# Shaping a nanobody against a Bacteroidota GTP-binding protein

The target is a GTP-binding protein from Bacteroidota, possibly a single domain of it.

Target sequence: MENHILINEFPEFSEKISDLKQTDNHFKKLFNDYDEVNGKIKHYEAGEQNHTTDEFLTELRKIRLHLKDEIYEYLKTQP

Starting nanobody, numbered sequentially rather than by an antibody scheme: QVQLQESGGGLVQAGGSLRLSCKASGIDSSDHPMTWYRQAPGKERELVALITPLGETATVDSVKGRFTISRDNVQNTVYLEMNNLKPEDTAVYYCNASNRALGLDYWGQGTQVTVSS

The two are predicted to dock like this:
């Protein structure tokens, strides 16, 4: 089970992430969406693994990846 | 004041279809992940489907291909279209919006779905 805490995904932006979480409403929204989806992934990964959850987790992981990409693009446009 | 109001439940024969609605007020359903849950008697509440602000969806494997979550941003309403219903789908279905960072967790009152064999 990997830890996908957002700051760990973008260590080069750690200070910017900490600042934007406090000051930028759009970033707060993206961060919260990522955190909600990542939390659900961690919940289902921690339960008993079986074939009835494989496609669900795949869908959630794709959503997390999309949110990660959106966050990255946003971080690149910020001073 | 945030309210989520579910509707569309009822009694249906196995193989039938229902469309559940979750009308949101006081909150914009396109600003949060929105989730349908269900709870059968004596069981824990379980996630059924999720839709994100970007319109991406995830559906649990037990209902995949039978249930579809969607959102109408003009009506501020989230839907759960349920097809090929089975007796094991019998439950109270709940709509949820949560925001962990703000400590917010909003639930509707639930709508009963009963599938007879």
């Amino acid at each position: 089970m990997e830890n996908h805490i957002l700051i760990n995904e973008f260590p080069e932006f750690s200070e910017k992430i900490s600042d934007l979480k406090q000051t930028d409403n759009h970033f707060k929204k993206l961060f919260n969406d990522y955190d909600e989806v990542n939390g659900k992934i961690k919940h289902y990964e921690a339960g008993e693994q079986n074939h009835t959850t494989d496609e669900f987790l795949t869908e959630l992981r794709k959503i997390r990846l999309h949110l990660k990409d959106e966050i990255y693009e946003y971080l690149k446009t910020q001073p | 004041q945030v309210q989520l109001q579910e509707s569309g439940g009822g009694l249906v024969q196995a193989g039938g279809s229902l469309r559940l609605s979750c009308k949101a007020s006081g909150i914009d359903s396109s600003d949060h992940p929105m989730t349908w849950y269900r709870q059968a008697p004596g069981k824990e509440r379980e996630l059924v489907a999720l839709i994100t602000p970007l319109g991406e969806t995830a559906t649990v494997d037990s209902v995949k291909g039978r249930f579809t979550i969607s959102r109408d941003n003009v009506q501020n309403t989230v839907y759960l279209e349920m097809n090929n219903l089975k007796p094991e789908d019998t439950a109270v279905y709940y709509c949820n919006a949560s925001n962990r960072a703000l400590g917010l967790d909003y639930w509707g009152q639930g709508t009963q779905v009963t599938v007879s064999s």

All structures and binding effects described here are computed predictions, not measurements.

## The CDR loops against the target's helices

Trial 1 makes the swaps A58L and S98D in the starting design, the current lead. Binder A58 rests against target F56 and L60, and binder S98 hydrogen-bonds to target E36. Carrying these swaps, the modelled complex appears far less stable than the current lead. No reliable pose emerges, but leucine may crowd the helix and aspartate may repel target E36.

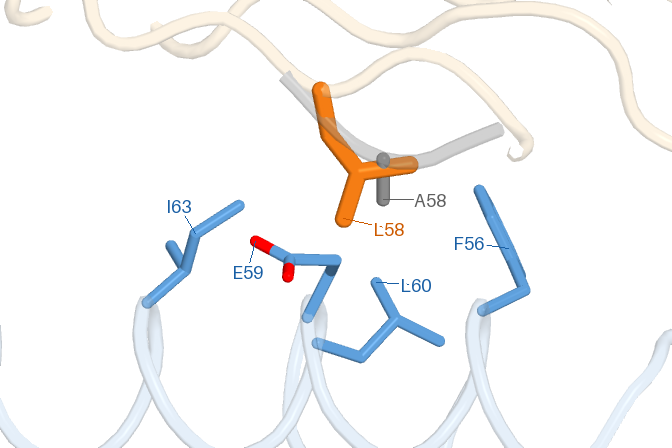
A58L near target F56, E59, L60 and I63, with the old side chain gray, the new one orange and target residues blue. Here and below, any dashes link polar atoms that lie close in one sampled model; a bond that most other predictions lack is treated as absent in the text.

Trial 2 pairs D31Y with A101I. Binder D31 forms a salt bridge with target K29, while binder A101 grazes target N32. The binder bearing both is predicted to stick worse than the current lead. Its placement is uncertain, though losing the charge pair is a plausible cost.

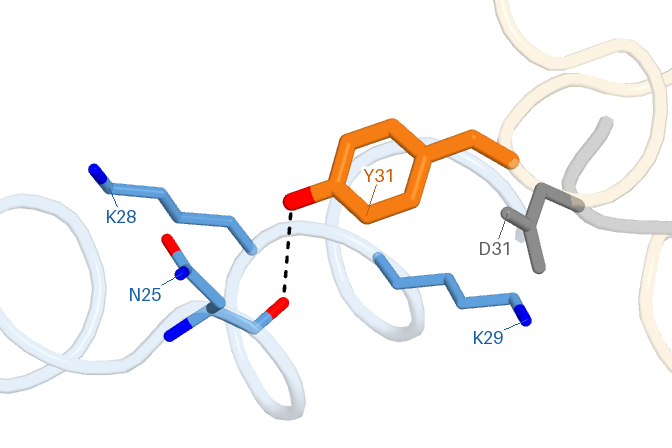
D31Y beside target N25, K28 and K29.

Trial 3 combines T52F, A58N and R100H. The threonine touches target I63, the alanine touches target F56 and L60, and the arginine engages target D35 and E36. I'd call this set a heavy predicted loser for binding. No dependable structure shows why, but histidine, being mostly uncharged, would poorly replace arginine's salt bridge to target D35.

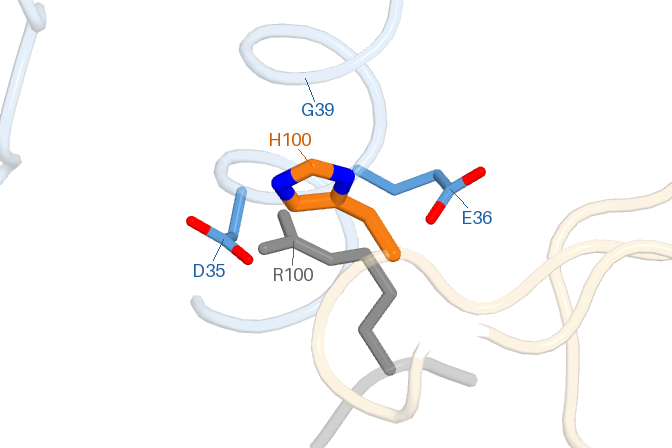
R100H beside target D35, E36 and G39.

Trial 4 introduces S30T, T52K and P53N. The serine has no steady partner, the threonine meets target I63, and the proline lies against target D33. Predicted affinity stands below that of the current lead. The new contacts are unresolved, although a charged lysine may sit badly beside the nonpolar target I63.

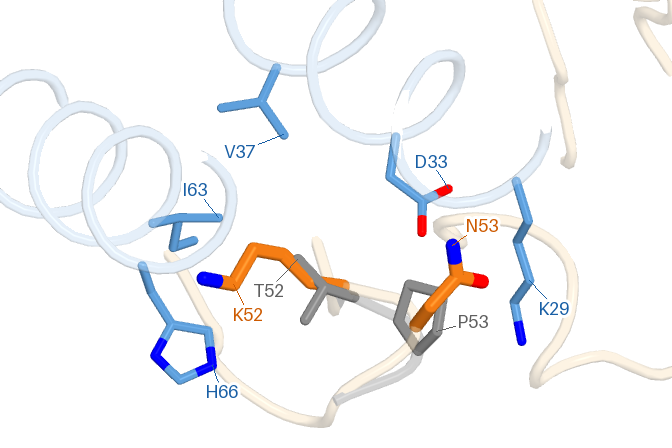
P53N and T52K overlaid on the earlier pose, near target K29, D33 and I63.

Trial 5 makes T35E, L50V and E56M. The threonine brushes target K40, the leucine packs against it, and the glutamate lies along target I63 and H66. The computed outcome for target engagement is a loss. Without a trustworthy pose, the contacts cannot explain it.

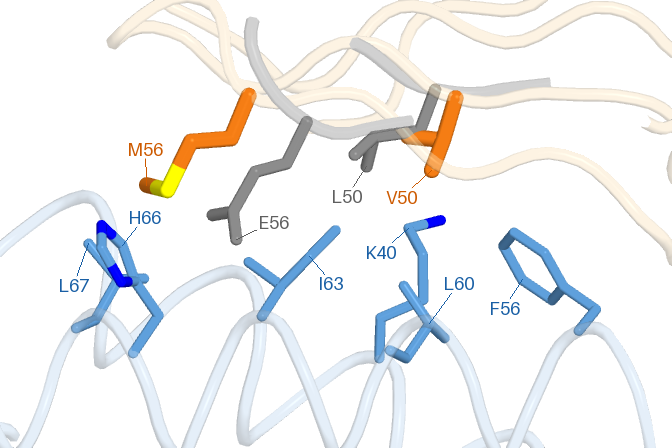
E56M and L50V near target K40, L60, I63 and H66.

Trial 6 tests L50M, T59M and S98R. The leucine contacts target K40, the threonine's backbone hydrogen-bonds to target E59, and the serine bonds to target E36. With these swaps, the modelled complex appears less stable than the current lead. Its geometry is unsettled; arginine complements target E36 in charge but may be too long here.

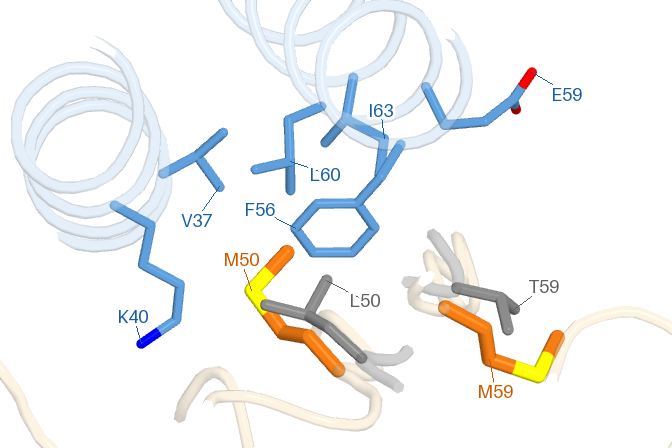
L50M and T59M near target K40, F56, E59 and L60.

Trial 7 joins T35R to L54I. The threonine lightly touches target K40, and the leucine leans on target H66. This binder is expected to stick far worse than the current lead. No clear pose results, but repulsion between arginine and target K40 is one possible cause.

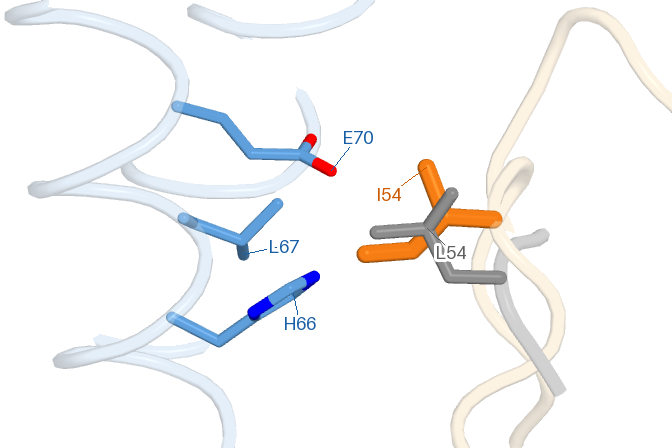
L54I beside target H66, L67 and E70.

## CDR3 and the target surface from K28 to E36

Trial 8 makes T59V and R100S. The threonine bonds through its backbone to target E59, while the arginine pairs with target D35 and lies against target E36. I'd call the pair a predicted loser for binding, so the starting design remains the current lead. The pose is uncertain, but serine cannot supply arginine's charge or reach.

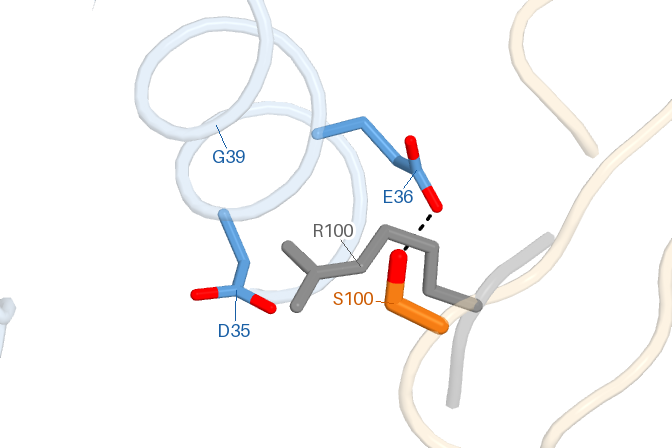
R100S beside target D35, E36 and G39.

Trial 9 introduces P33L and A101L. The proline rests on target D33, and the alanine only just reaches target N32. Predicted affinity stands above that of the current lead, and both swaps are carried forward.

Binder L33 now packs against target E36. Binder L101 lies against target K28 and N32, and its backbone hydrogen-bonds to the latter. Elsewhere, binder L50 reaches target L60 and the backbone of binder N99 bonds to target E36, while binder D31 loses its packing against target K29. The leucines probably help by covering the carbon-rich stems of polar side chains, though neither can be credited alone.

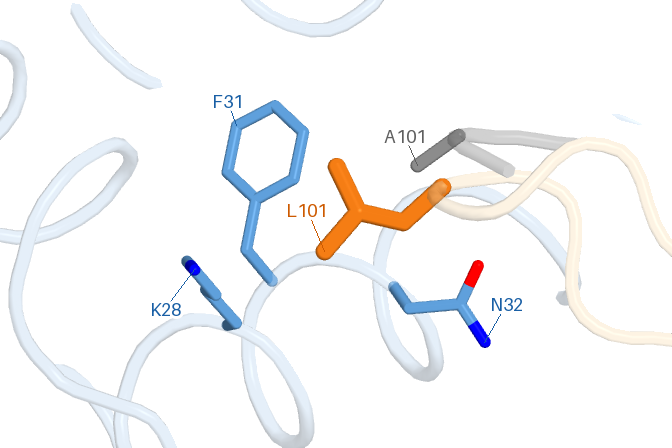
A101L beside target K28, F31 and N32.

Trial 10 tests E56Y and R100K. The glutamate touches target I63 and H66, and the arginine now forms salt bridges with target E2 and D35. The computed outcome for engagement is essentially no change, and neither swap is kept. Tyrosine adds contact with target L67 and a hydrogen bond to target E70. Lysine retains backbone bonds to target N32 and E36 but lacks the salt bridges, so gains and losses may cancel.

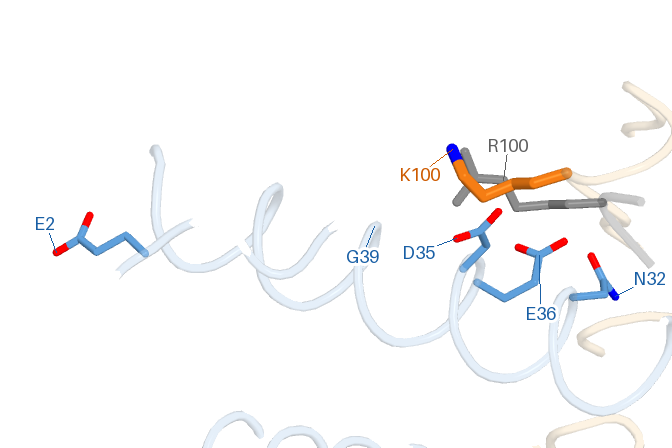
R100K among target E2, N32, D35 and E36.

Trial 11 makes L33T and L101Y. The first leucine contacts target E36, and the second contacts target K28 and N32. Carrying these swaps, the modelled complex appears far less stable than the current lead. No convincing pose is found; threonine may be too short, or the rigid tyrosine ring too bulky.

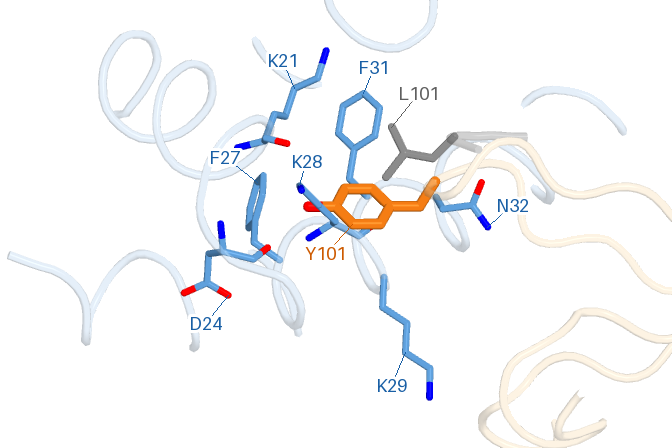
L101Y overlaid on the earlier pose, near target K28, F31 and N32.

Trial 12 combines L54I with R100K. The leucine now only skims target L67 and E70, while the arginine pairs with target E2 and D35. This binder is predicted to stick about as well as the current lead, which stays in place. Isoleucine grazes target E70, and lysine keeps contact with target N32 and E36 without salt bridges, suggesting that those bridges are dispensable. Tolerance of L54I also casts suspicion on T35R in trial 7, although the background differs.

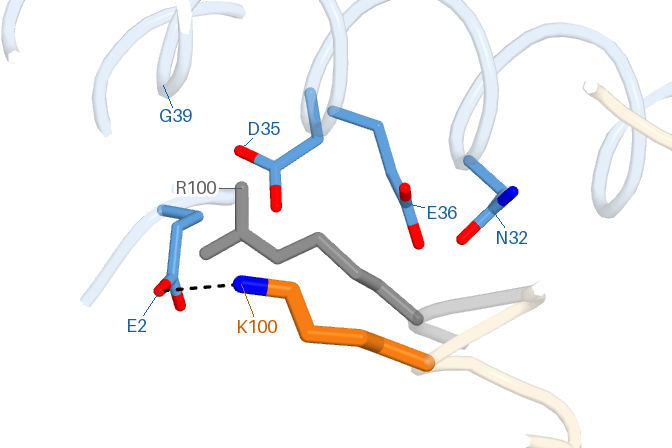
R100K near target E2, N32, D35, E36 and G39.

Trial 13 brings together L33Y, E56R and L101F. The old residues touch, respectively, target E36, target I63 and H66, and target K28 and N32. I'd call the combination a predicted loser by a wide margin. Its contacts cannot be placed, but the resemblance to trial 11 suggests that an aromatic ring suits binder position 101 poorly.

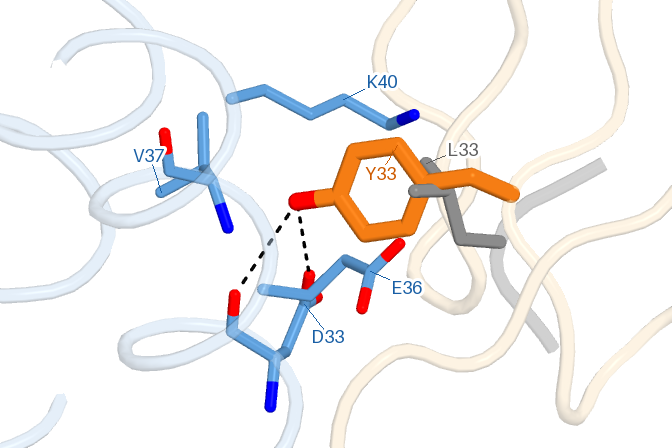
L33Y beside target D33, E36, V37 and K40.

Trial 14 makes E56A, S98H and L101Q. The glutamate lies on target I63 and H66, the serine bonds to target E36, and the leucine covers target K28 and N32. Predicted affinity stands roughly level with that of the current lead, which is retained. Alanine still touches target I63, histidine preserves the bond to target E36, and glutamine meets target F31 and hydrogen-bonds to target D35. A flexible polar side chain may thus compensate for leucine by finding different partners.

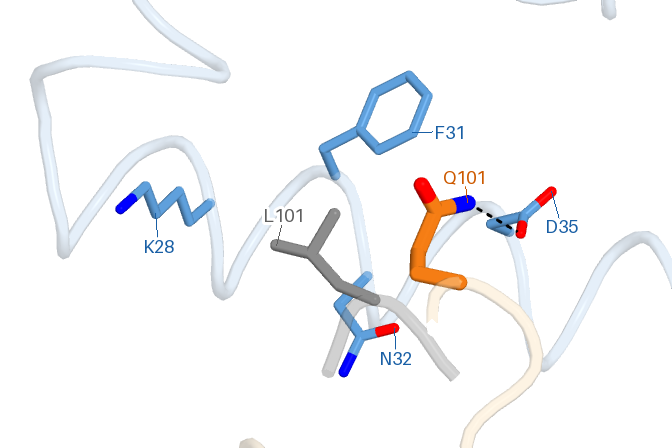
L101Q among target K28, F31, N32 and D35.

## CDR2 and neighbouring loops around target N32 and D33

Trial 15 tests L54H, E56R and N99R. The leucine brushes target L67 and E70, the glutamate contacts target I63 and H66, and the asparagine hydrogen-bonds to target N32 and, through its backbone, E36. The computed outcome for engagement is a large loss. No reliable pose explains it, though E56R, shared with trial 13, is a suspect.

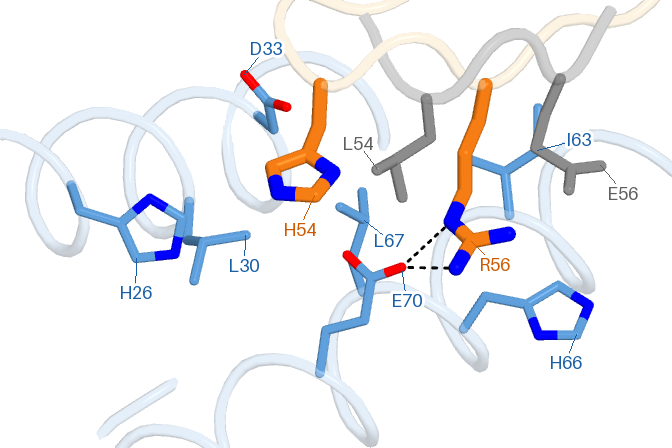
L54H and E56R near target D33, I63, H66, L67 and E70.

Trial 16 introduces S98H, R100T and L101Y. The serine bonds to target E36, the arginine pairs with target E2 and D35, and the leucine rests on target K28 and N32. The modelled complex carrying them appears far less stable than the current lead, and its arrangement is unresolved. Since S98H is tolerated in trial 14, the shortened side chain at binder position 100 and the ring at 101 are likelier causes.

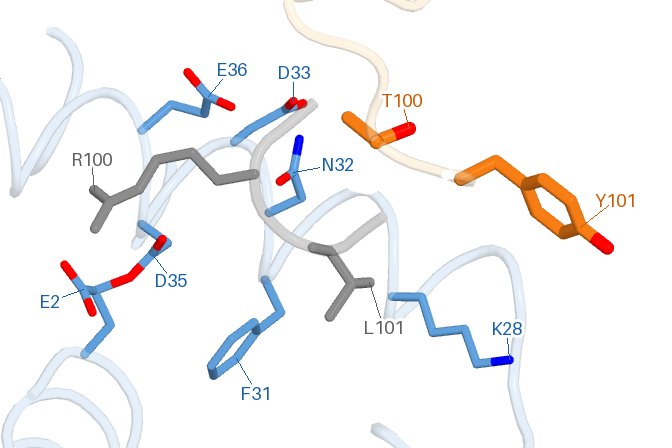
R100T and L101Y overlaid on the earlier pose, near target K28, N32, D35 and E36.

Trial 17 makes S30D, P53A and L54V. The serine has no lasting contact, the proline sits against target D33, and the leucine scarcely reaches target L67 and E70. The binder bearing these swaps is predicted to stick far better than the current lead, and all three are kept.

Binder D30 forms a salt bridge with target K29, and binder A53 packs against that same lysine. The backbones of binder A53 and V54 both hydrogen-bond to target D33. Binder T52 trades target I63 for D33, and binder A58 trades target L60 for E59. Proline lacks a backbone NH, so replacing it plausibly lets the loop donate hydrogen bonds to the aspartate, although no variant separates the three swaps.

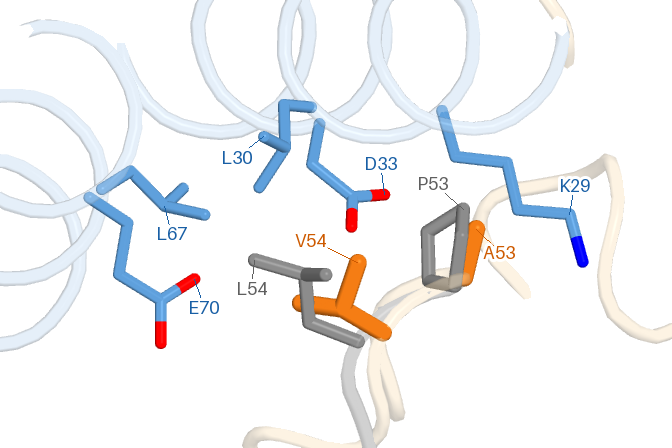
L54V and P53A in superposed binders, near target K29, L30, D33, L67 and E70.

## The whole interface

The best design overall comes from trial 17 and carries S30D, P33L, P53A, L54V and A101L. Its interface is confidently modelled, and it is predicted to bind far better than the start.

Final sequence: QVQLQESGGGLVQAGGSLRLSCKASGIDSDDHLMTWYRQAPGKERELVALITAVGETATVDSVKGRFTISRDNVQNTVYLEMNNLKPEDTAVYYCNASNRLLGLDYWGQGTQVTVSS

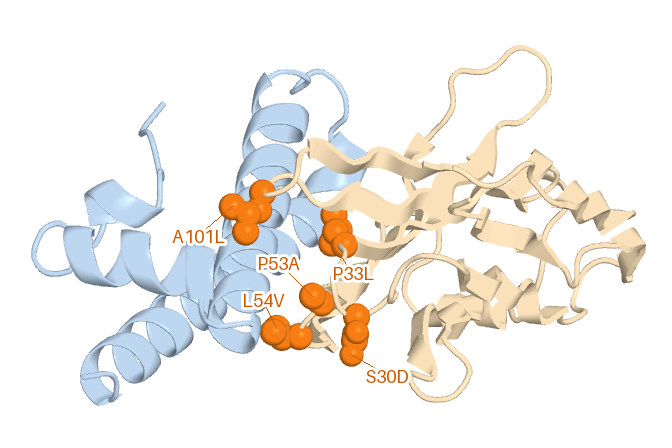
The final complex, with the target pale blue, the binder pale orange and side chains that differ from the start as orange spheres.

The predictions favor a binder that closely fits the target surface from K28 to E36. Acidic residues at binder positions 30 and 31 pair with target K29, while alanine and valine at binder 53 and 54 present their backbones to target D33. Leucines at binder 33 and 101 supply packing, with glutamine a possible alternative at 101. Binder 98 suits a hydrogen-bond partner for target E36, and binder 100 suits a long, basic side chain.

A second patch remains unchanged in sequence: nonpolar binder L47, L50, A58 and V60 surround target F56, and binder K64 pairs with target E59.

Because every trial combines swaps, the warnings are tentative. The predictions disfavor binders with aromatic rings at 101, arginine at 35 or 56, larger side chains at 58, or short, uncharged replacements at 100.